The binder covered a mostly helical surface of a DUF2383 domain-containing protein, where a strip of aromatic and aliphatic side chains was bordered by charged residues. All structures were computed, and the effect of each mutation was estimated from the modelled interface rather than measured.

Target sequence: MSTLTTATTNETTIDVLNDLIEIHNDRITGYRNAIDELKSEDIDLKPLFTDMIVESEGLKLELSSEVQMLGGQTETGTTASGKIYRAWMDVKAMFTGHTRHAILASCEGGEDAAQKAYRSALEEEDISMSVKTKLTRQQQQLKQSHDKVKHLRDQAA

Starting minibinder, 81 residues: RPRKRVRAQILREILASMRDFKRGLVAAPDEPVSPEQVAALEKLAETFKETLDSDDDPEQNAIVRRILPVAIAIVAVARSR

In silico complex, binder last:
Amino acid sequence: MSTLTTATTNETTIDVLNDLIEIHNDRITGYRNAIDELKSEDIDLKPLFTDMIVESEGLKLELSSEVQMLGGQTETGTTASGKIYRAWMDVKAMFTGHTRHAILASCEGGEDAAQKAYRSALEEEDISMSVKTKLTRQQQQLKQSHDKVKHLRDQAA
Amino acid sequence: RPRKRVRAQILREILASMRDFKRGLVAAPDEPVSPEQVAALEKLAETFKETLDSDDDPEQNAIVRRILPVAIAIVAVARSR
Repeated sequence: MSTLTTATTNETTIDVLNDLIEIHNDRITGYRNAIDELKSEDIDLKPLFTDMIVESEGLKLELSSEVQMLGGQTETGTTASGKIYRAWMDVKAMFTGHTRHAILASCEGGEDAAQKAYRSALEEEDISMSVKTKLTRQQQQLKQSHDKVKHLRDQAA
Repeated sequence: RPRKRVRAQILREILASMRDFKRGLVAAPDEPVSPEQVAALEKLAETFKETLDSDDDPEQNAIVRRILPVAIAIVAVARSR
């Protein structure tokens, strides 16, 4: 049984994959910033934030490999919305302080954005079934990470 | 189109957050704002100017255009303290 991929399906699939690669670039940058903001009393969060970075690096490699197999170019940037989000959260922290709750709330907002991005990508009708399967697994893994950060934020309130 | 909607929603949430922040500043006129806080707000407004039209998505650009005046207004309020 052969699976036929049209040029339109490949082009749309590359766009979806690159949108998610940008989301992972935002997530990596966000957690690196979060690590830099940690006070000494909150350094226990550093291993978790490092794990989130490693997670996104691995998931991004899977997405990049797929883009390259389809003949596309891998995205290297972050989103405009992500740049604005991070800049705004950094400034707010100068007024409220870099509290444990504030740092975790900022990270949880990023986790929400990643979930929304995967949900939106999976709603795309014109992507291949093999890619949909991969994105579904990635979303499920990311949901667990999201829930960890949300739980810690709620505990720090 | 769904992917662009998510990005636009994030920007709209940021706009709402900035409006809330401005209202809080206005409501507390006796609270001082440090020179470091003013400088950070000024740098924020510069960052938003640099991000304007950096993406070719018209919906995102329209929202960033709405965000920038709010940032400028926040700077003006902060400087008055």

On the binder's first helix, R3 and R7 paired with acidic target residues, while I10, L11, I14, M18 and F21 followed the strip formed by target S81, I84, Y85, W88 and F95. The second helix ran alongside, covering target residues from A80 to F95. Each step was made from, and compared with, the best design so far, called the current lead.

Step 1 combined L11H with I74V and was predicted to impair binding. Binder L11 had rested against target S81 and I84, whereas histidine reached only S81. On the third helix, V74 lost a marginal contact with target W88. Poorer hydrophobic coverage was a plausible cause, though the two mutations were not separated. The starting design remained the current lead.

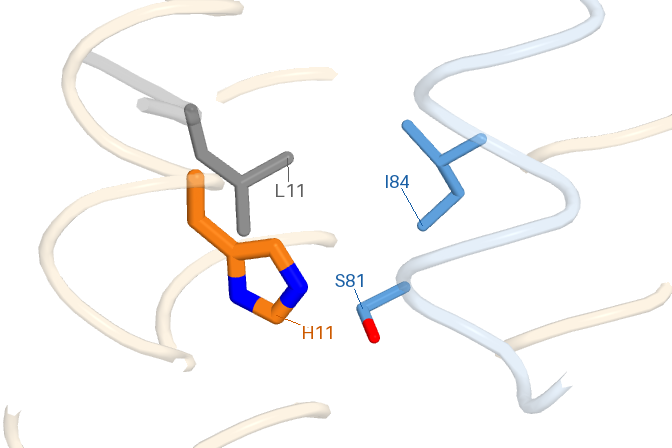
Binder L11H beside target S81 and I84, with the old side chain in gray, the new one in orange and target residues in blue. The close-ups each come from a single predicted structure, whose polar contacts are dashed; the text goes by what most predictions agree on, which may be fewer bonds.

In step 2, L44V left computed binding about the same and was set aside. The shorter side chain on the second helix still met target A87 and V91 but no longer reached W88, suggesting that this particular contact was dispensable.

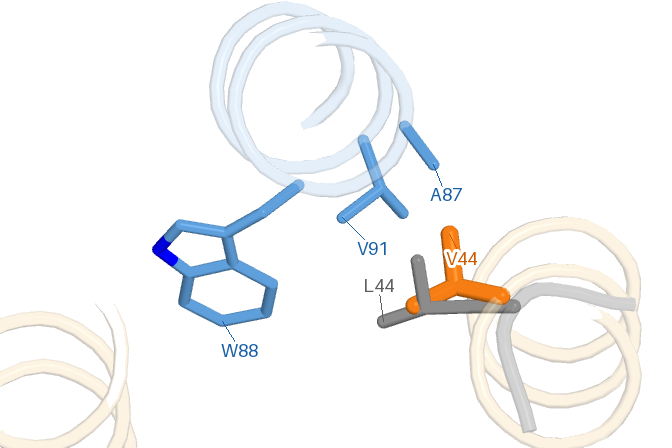
Binder L44V with target A87, W88 and V91.

With S17D and V64A in step 3, computed binding went up. Binder D17 kept the hydrogen bond that serine had made to target W88 and added a salt bridge to target K92. Position 64, on the third helix, only grazed target I84 before and after. The new charge pair offered a likely explanation, but neither mutation was tested alone. Both entered the current lead.

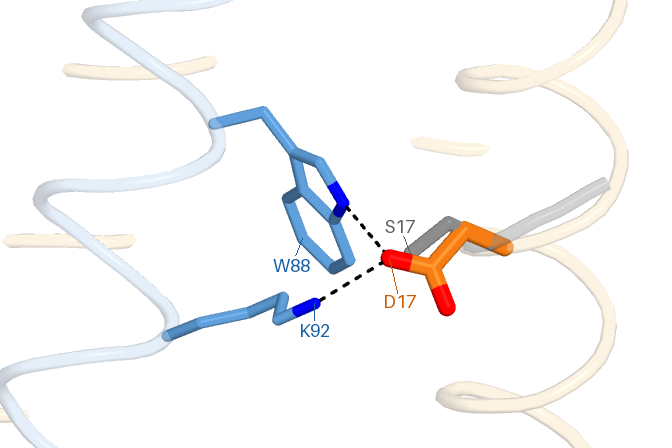
Binder S17D with target W88 and K92.

Step 4, F48T, was predicted to stabilize the complex and was kept. Threonine gave up most of the phenylalanine's contact with target I84, but elsewhere on the second helix, binder Q37, A40 and T47 gained packing against target M94, V91 and K83, respectively. Removing the bulky ring may have let this helix settle more closely.

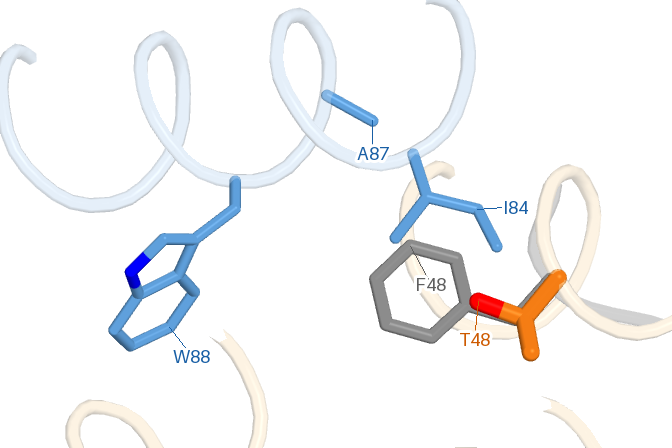
Binder F48T with target I84, A87 and W88.

L11G and M18Q, made together in step 5, were predicted to diminish binding greatly and were dropped. Glycine left no side chain to meet target S81 and I84, while Q18 still lay against target W88 but was more polar than methionine. Either change could have weakened the hydrophobic interface, and glycine may also have loosened the helix.

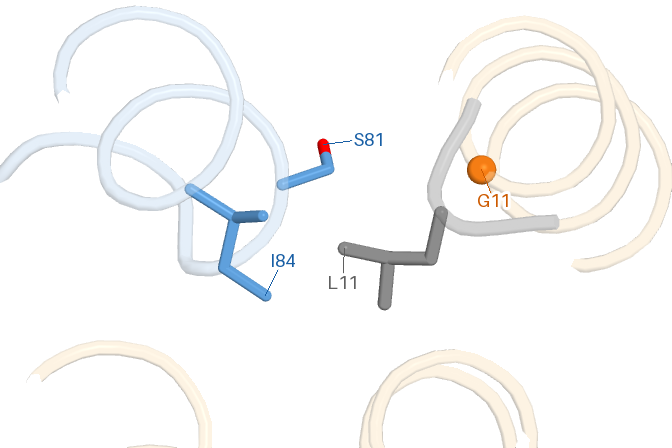
Binder L11G with target S81 and I84.

Computed binding went down sharply with I10E in step 6, so isoleucine stayed. In the current lead it had leaned on target Y85, whereas glutamate only skimmed target S81, A113 and K116. A carboxylate was probably a poor substitute for nonpolar bulk here, and it formed no salt bridge with the nearby lysine.

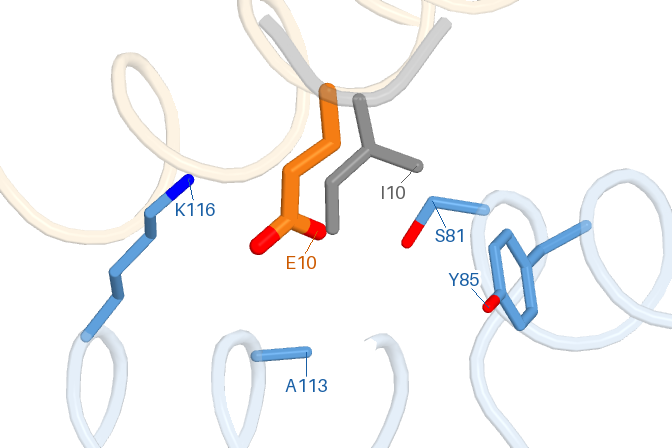
Binder I10E with target S81, Y85, A113 and K116.

Step 7 paired D17A with Q60S and was predicted to be very harmful. Binder A17 still touched target W88 but could form neither the hydrogen bond to it nor the salt bridge to target K92. On the third helix, S60 lost a faint contact with target S81. The result was consistent with a role for aspartate, without isolating it, and neither mutation was retained.

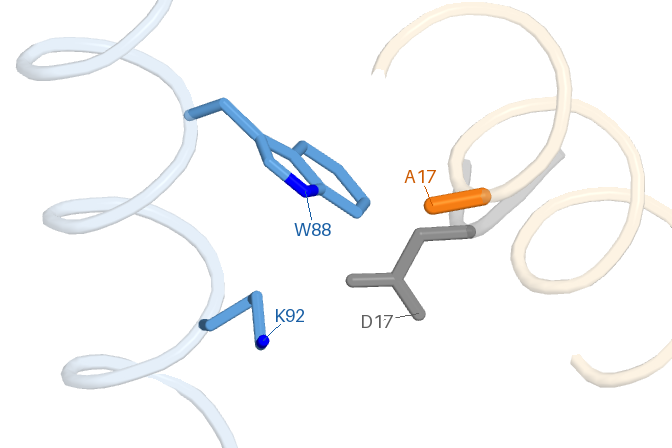
Binder D17A with target W88 and K92.

In step 8, Q37Y was predicted to destabilize the complex and was discarded. Tyrosine stayed against target M94 and F95 but lacked glutamine's hydrogen bond to the M94 backbone. Binder V33 and L41 also lost contact with target F95, so the ring may have disturbed the packing around it.

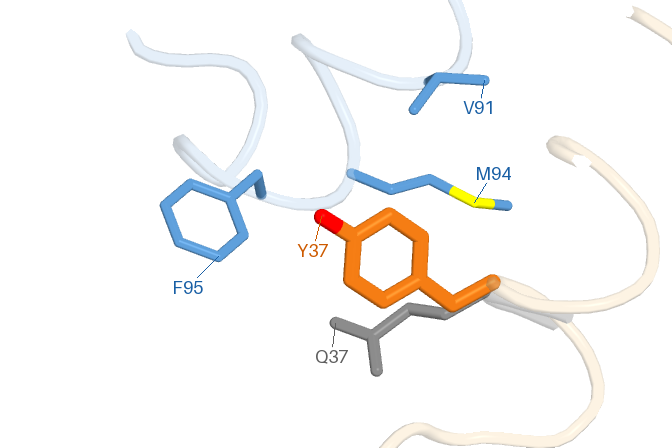
Binder Q37Y with target V91, M94 and F95.

Step 9 introduced L11V and E36I, and computed binding went down steeply. Although hydrophobic, valine did not maintain leucine's contacts with target S81 and I84. Position 36, on the second helix, only brushed target M94 with either side chain. The current lead was unchanged.

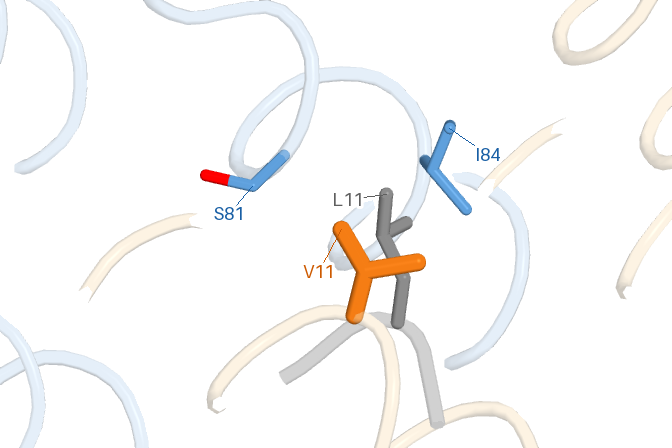
Binder L11V with target S81 and I84.

E36I alone, in step 10, was predicted to be harmless but brought no gain and was not adopted. Isoleucine now made fuller contact with target M94. This result pointed to L11V as the source of the preceding loss. Histidine, glycine and valine at binder position 11 had all lost target I84, suggesting that leucine's reach and shape mattered.

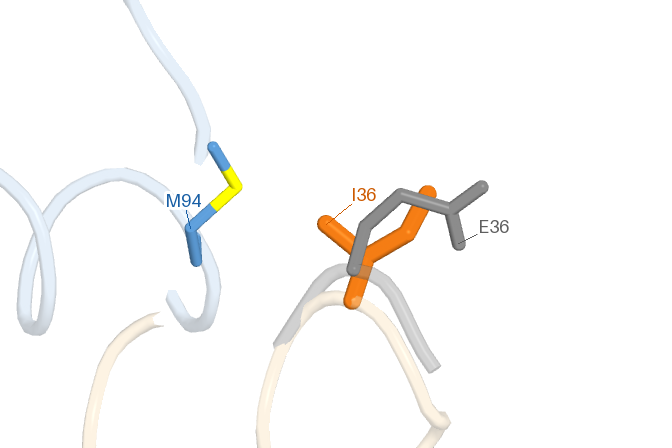
Binder E36I with target M94.

Step 11, D55H with A64I, was predicted to boost binding. In a binder loop, H55 reached target A80, where aspartate had made no lasting contact. From the third helix, I64 packed against target I84, which alanine had scarcely reached. Either addition could have helped by widening the interface, and both were carried forward.

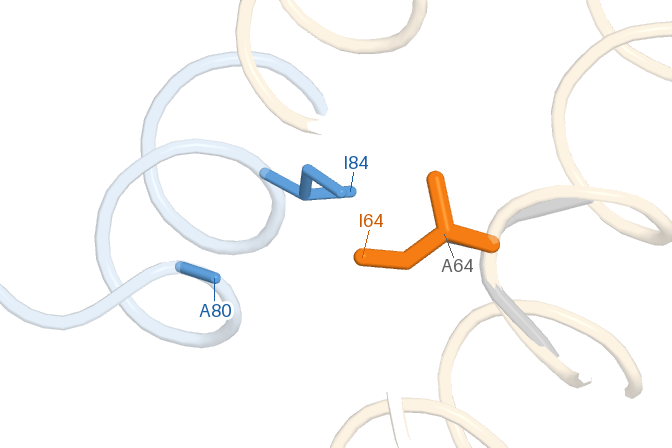
Binder A64I with target A80 and I84.

R1D, in step 12, made little difference to computed binding and was not kept. It removed a salt bridge between the binder's first residue and target D15. Such a pair at a chain end may have been too mobile or exposed to contribute much.

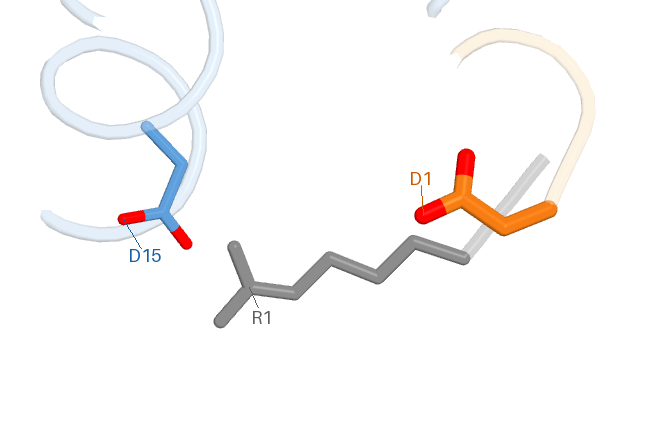
Binder R1D with target D15.

In step 13, R7N was predicted to impair binding severely. Arginine had formed a salt bridge with target E22, donated a hydrogen bond to the backbone of target D19 and lain against target T79. Asparagine exchanged these for packing and a hydrogen bond at target S81. It apparently lacked the length and charge to engage the acidic patch, and R7 stayed.

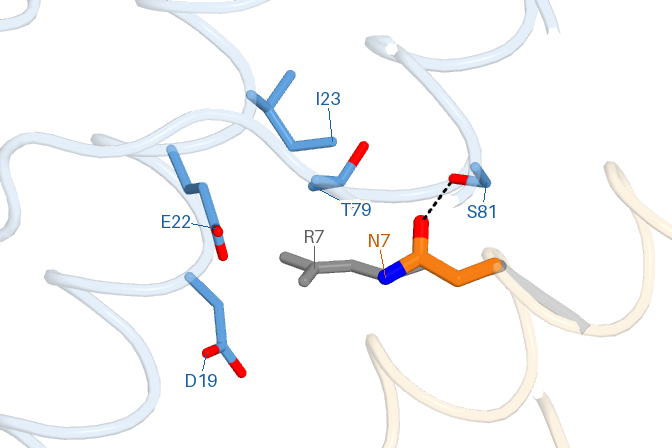
Binder R7N with target D19, E22, I23, T79 and S81.

Step 14, Q37F, was predicted to be roughly neutral, and glutamine was retained. Like tyrosine, phenylalanine lost the hydrogen bond to target M94, and binder V33 and L41 again parted from target F95. This ring, however, also reached target V91, while binder L25 gained contact with F95. These gains may have offset the losses, although the two aromatic residues were tested in different leads.

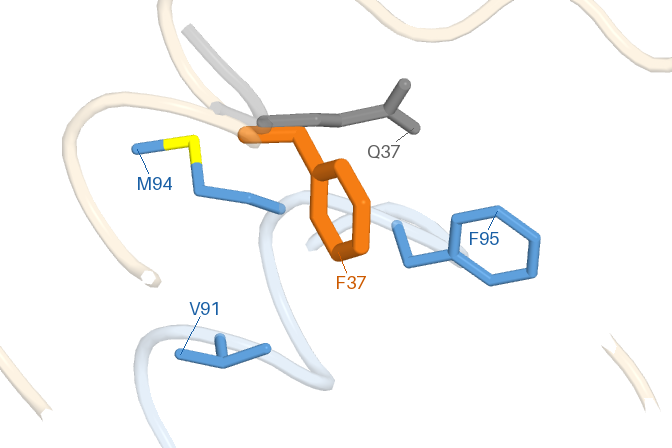
Binder Q37F with target V91, M94 and F95.

I10F, in step 15, was predicted to improve binding and joined the current lead. Isoleucine had by then been resting on target S81, whereas phenylalanine lay against target Y85 and A113. Together with the glutamate result, this suggested a site suited to a large nonpolar side chain.

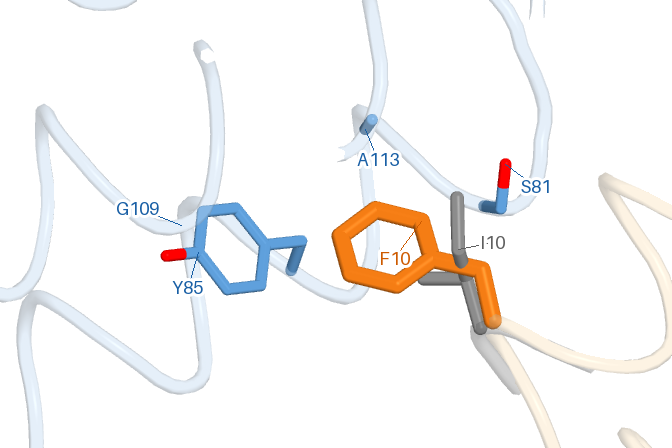
Binder I10F with target S81, Y85, G109 and A113.

With T47I and H55N in step 16, computed binding held about level, and neither was adopted. Binder I47 kept threonine's contacts with target K83 and A87, and N55 still met target A80. Both positions seemed to tolerate some variation.

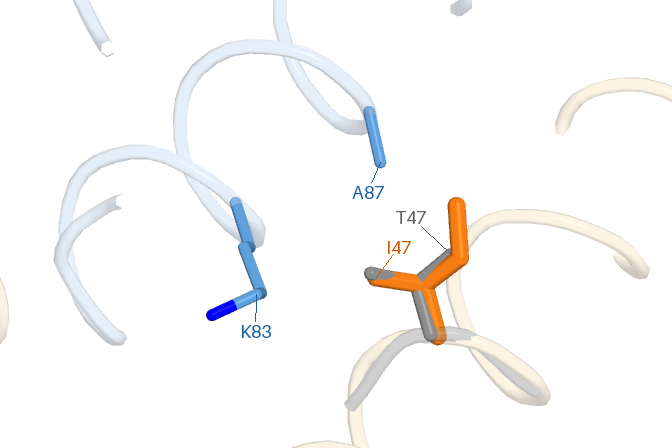
Binder T47I with target K83 and A87.

The best design overall came from step 15. It differed from the start by I10F, S17D, F48T, D55H and V64I, had a confidently modelled interface and was predicted to bind far better.

Final sequence: RPRKRVRAQFLREILADMRDFKRGLVAAPDEPVSPEQVAALEKLAETTKETLDSHDDPEQNAIIRRILPVAIAIVAVARSR

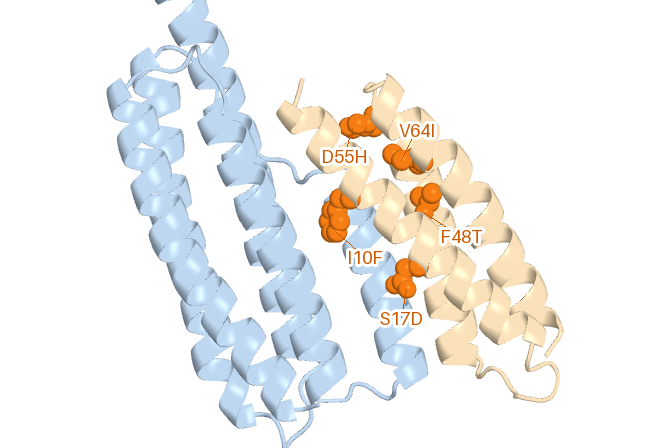
The final complex, with the target in pale blue, the binder in pale orange and side chains that differ from the start as orange spheres.

The predictions favored a first helix with a hydrophobic face flanked by matched charges. Its preferred side chains were an aromatic ring at position 10 against target Y85 and A113, leucine at 11 against target S81 and I84, arginine at 7 for target D19 and E22, and probably aspartate at 17 for target W88 and K92. Binder I14, M18, F21, L41 and L44 completed the nonpolar cover around target W88, V91 and F95, although only L44 was varied alone. Elsewhere, the models favored threonine over phenylalanine at 48, glutamine or phenylalanine at 37, and H55 together with I64. Binder positions 1, 36, 44 and 47 tolerated the substitutions tried. The predictions argued against an acidic residue at 10, a shortened or polar side chain at 11, a short neutral one at 7, tyrosine at 37 and, less certainly, loss of the carboxylate at 17.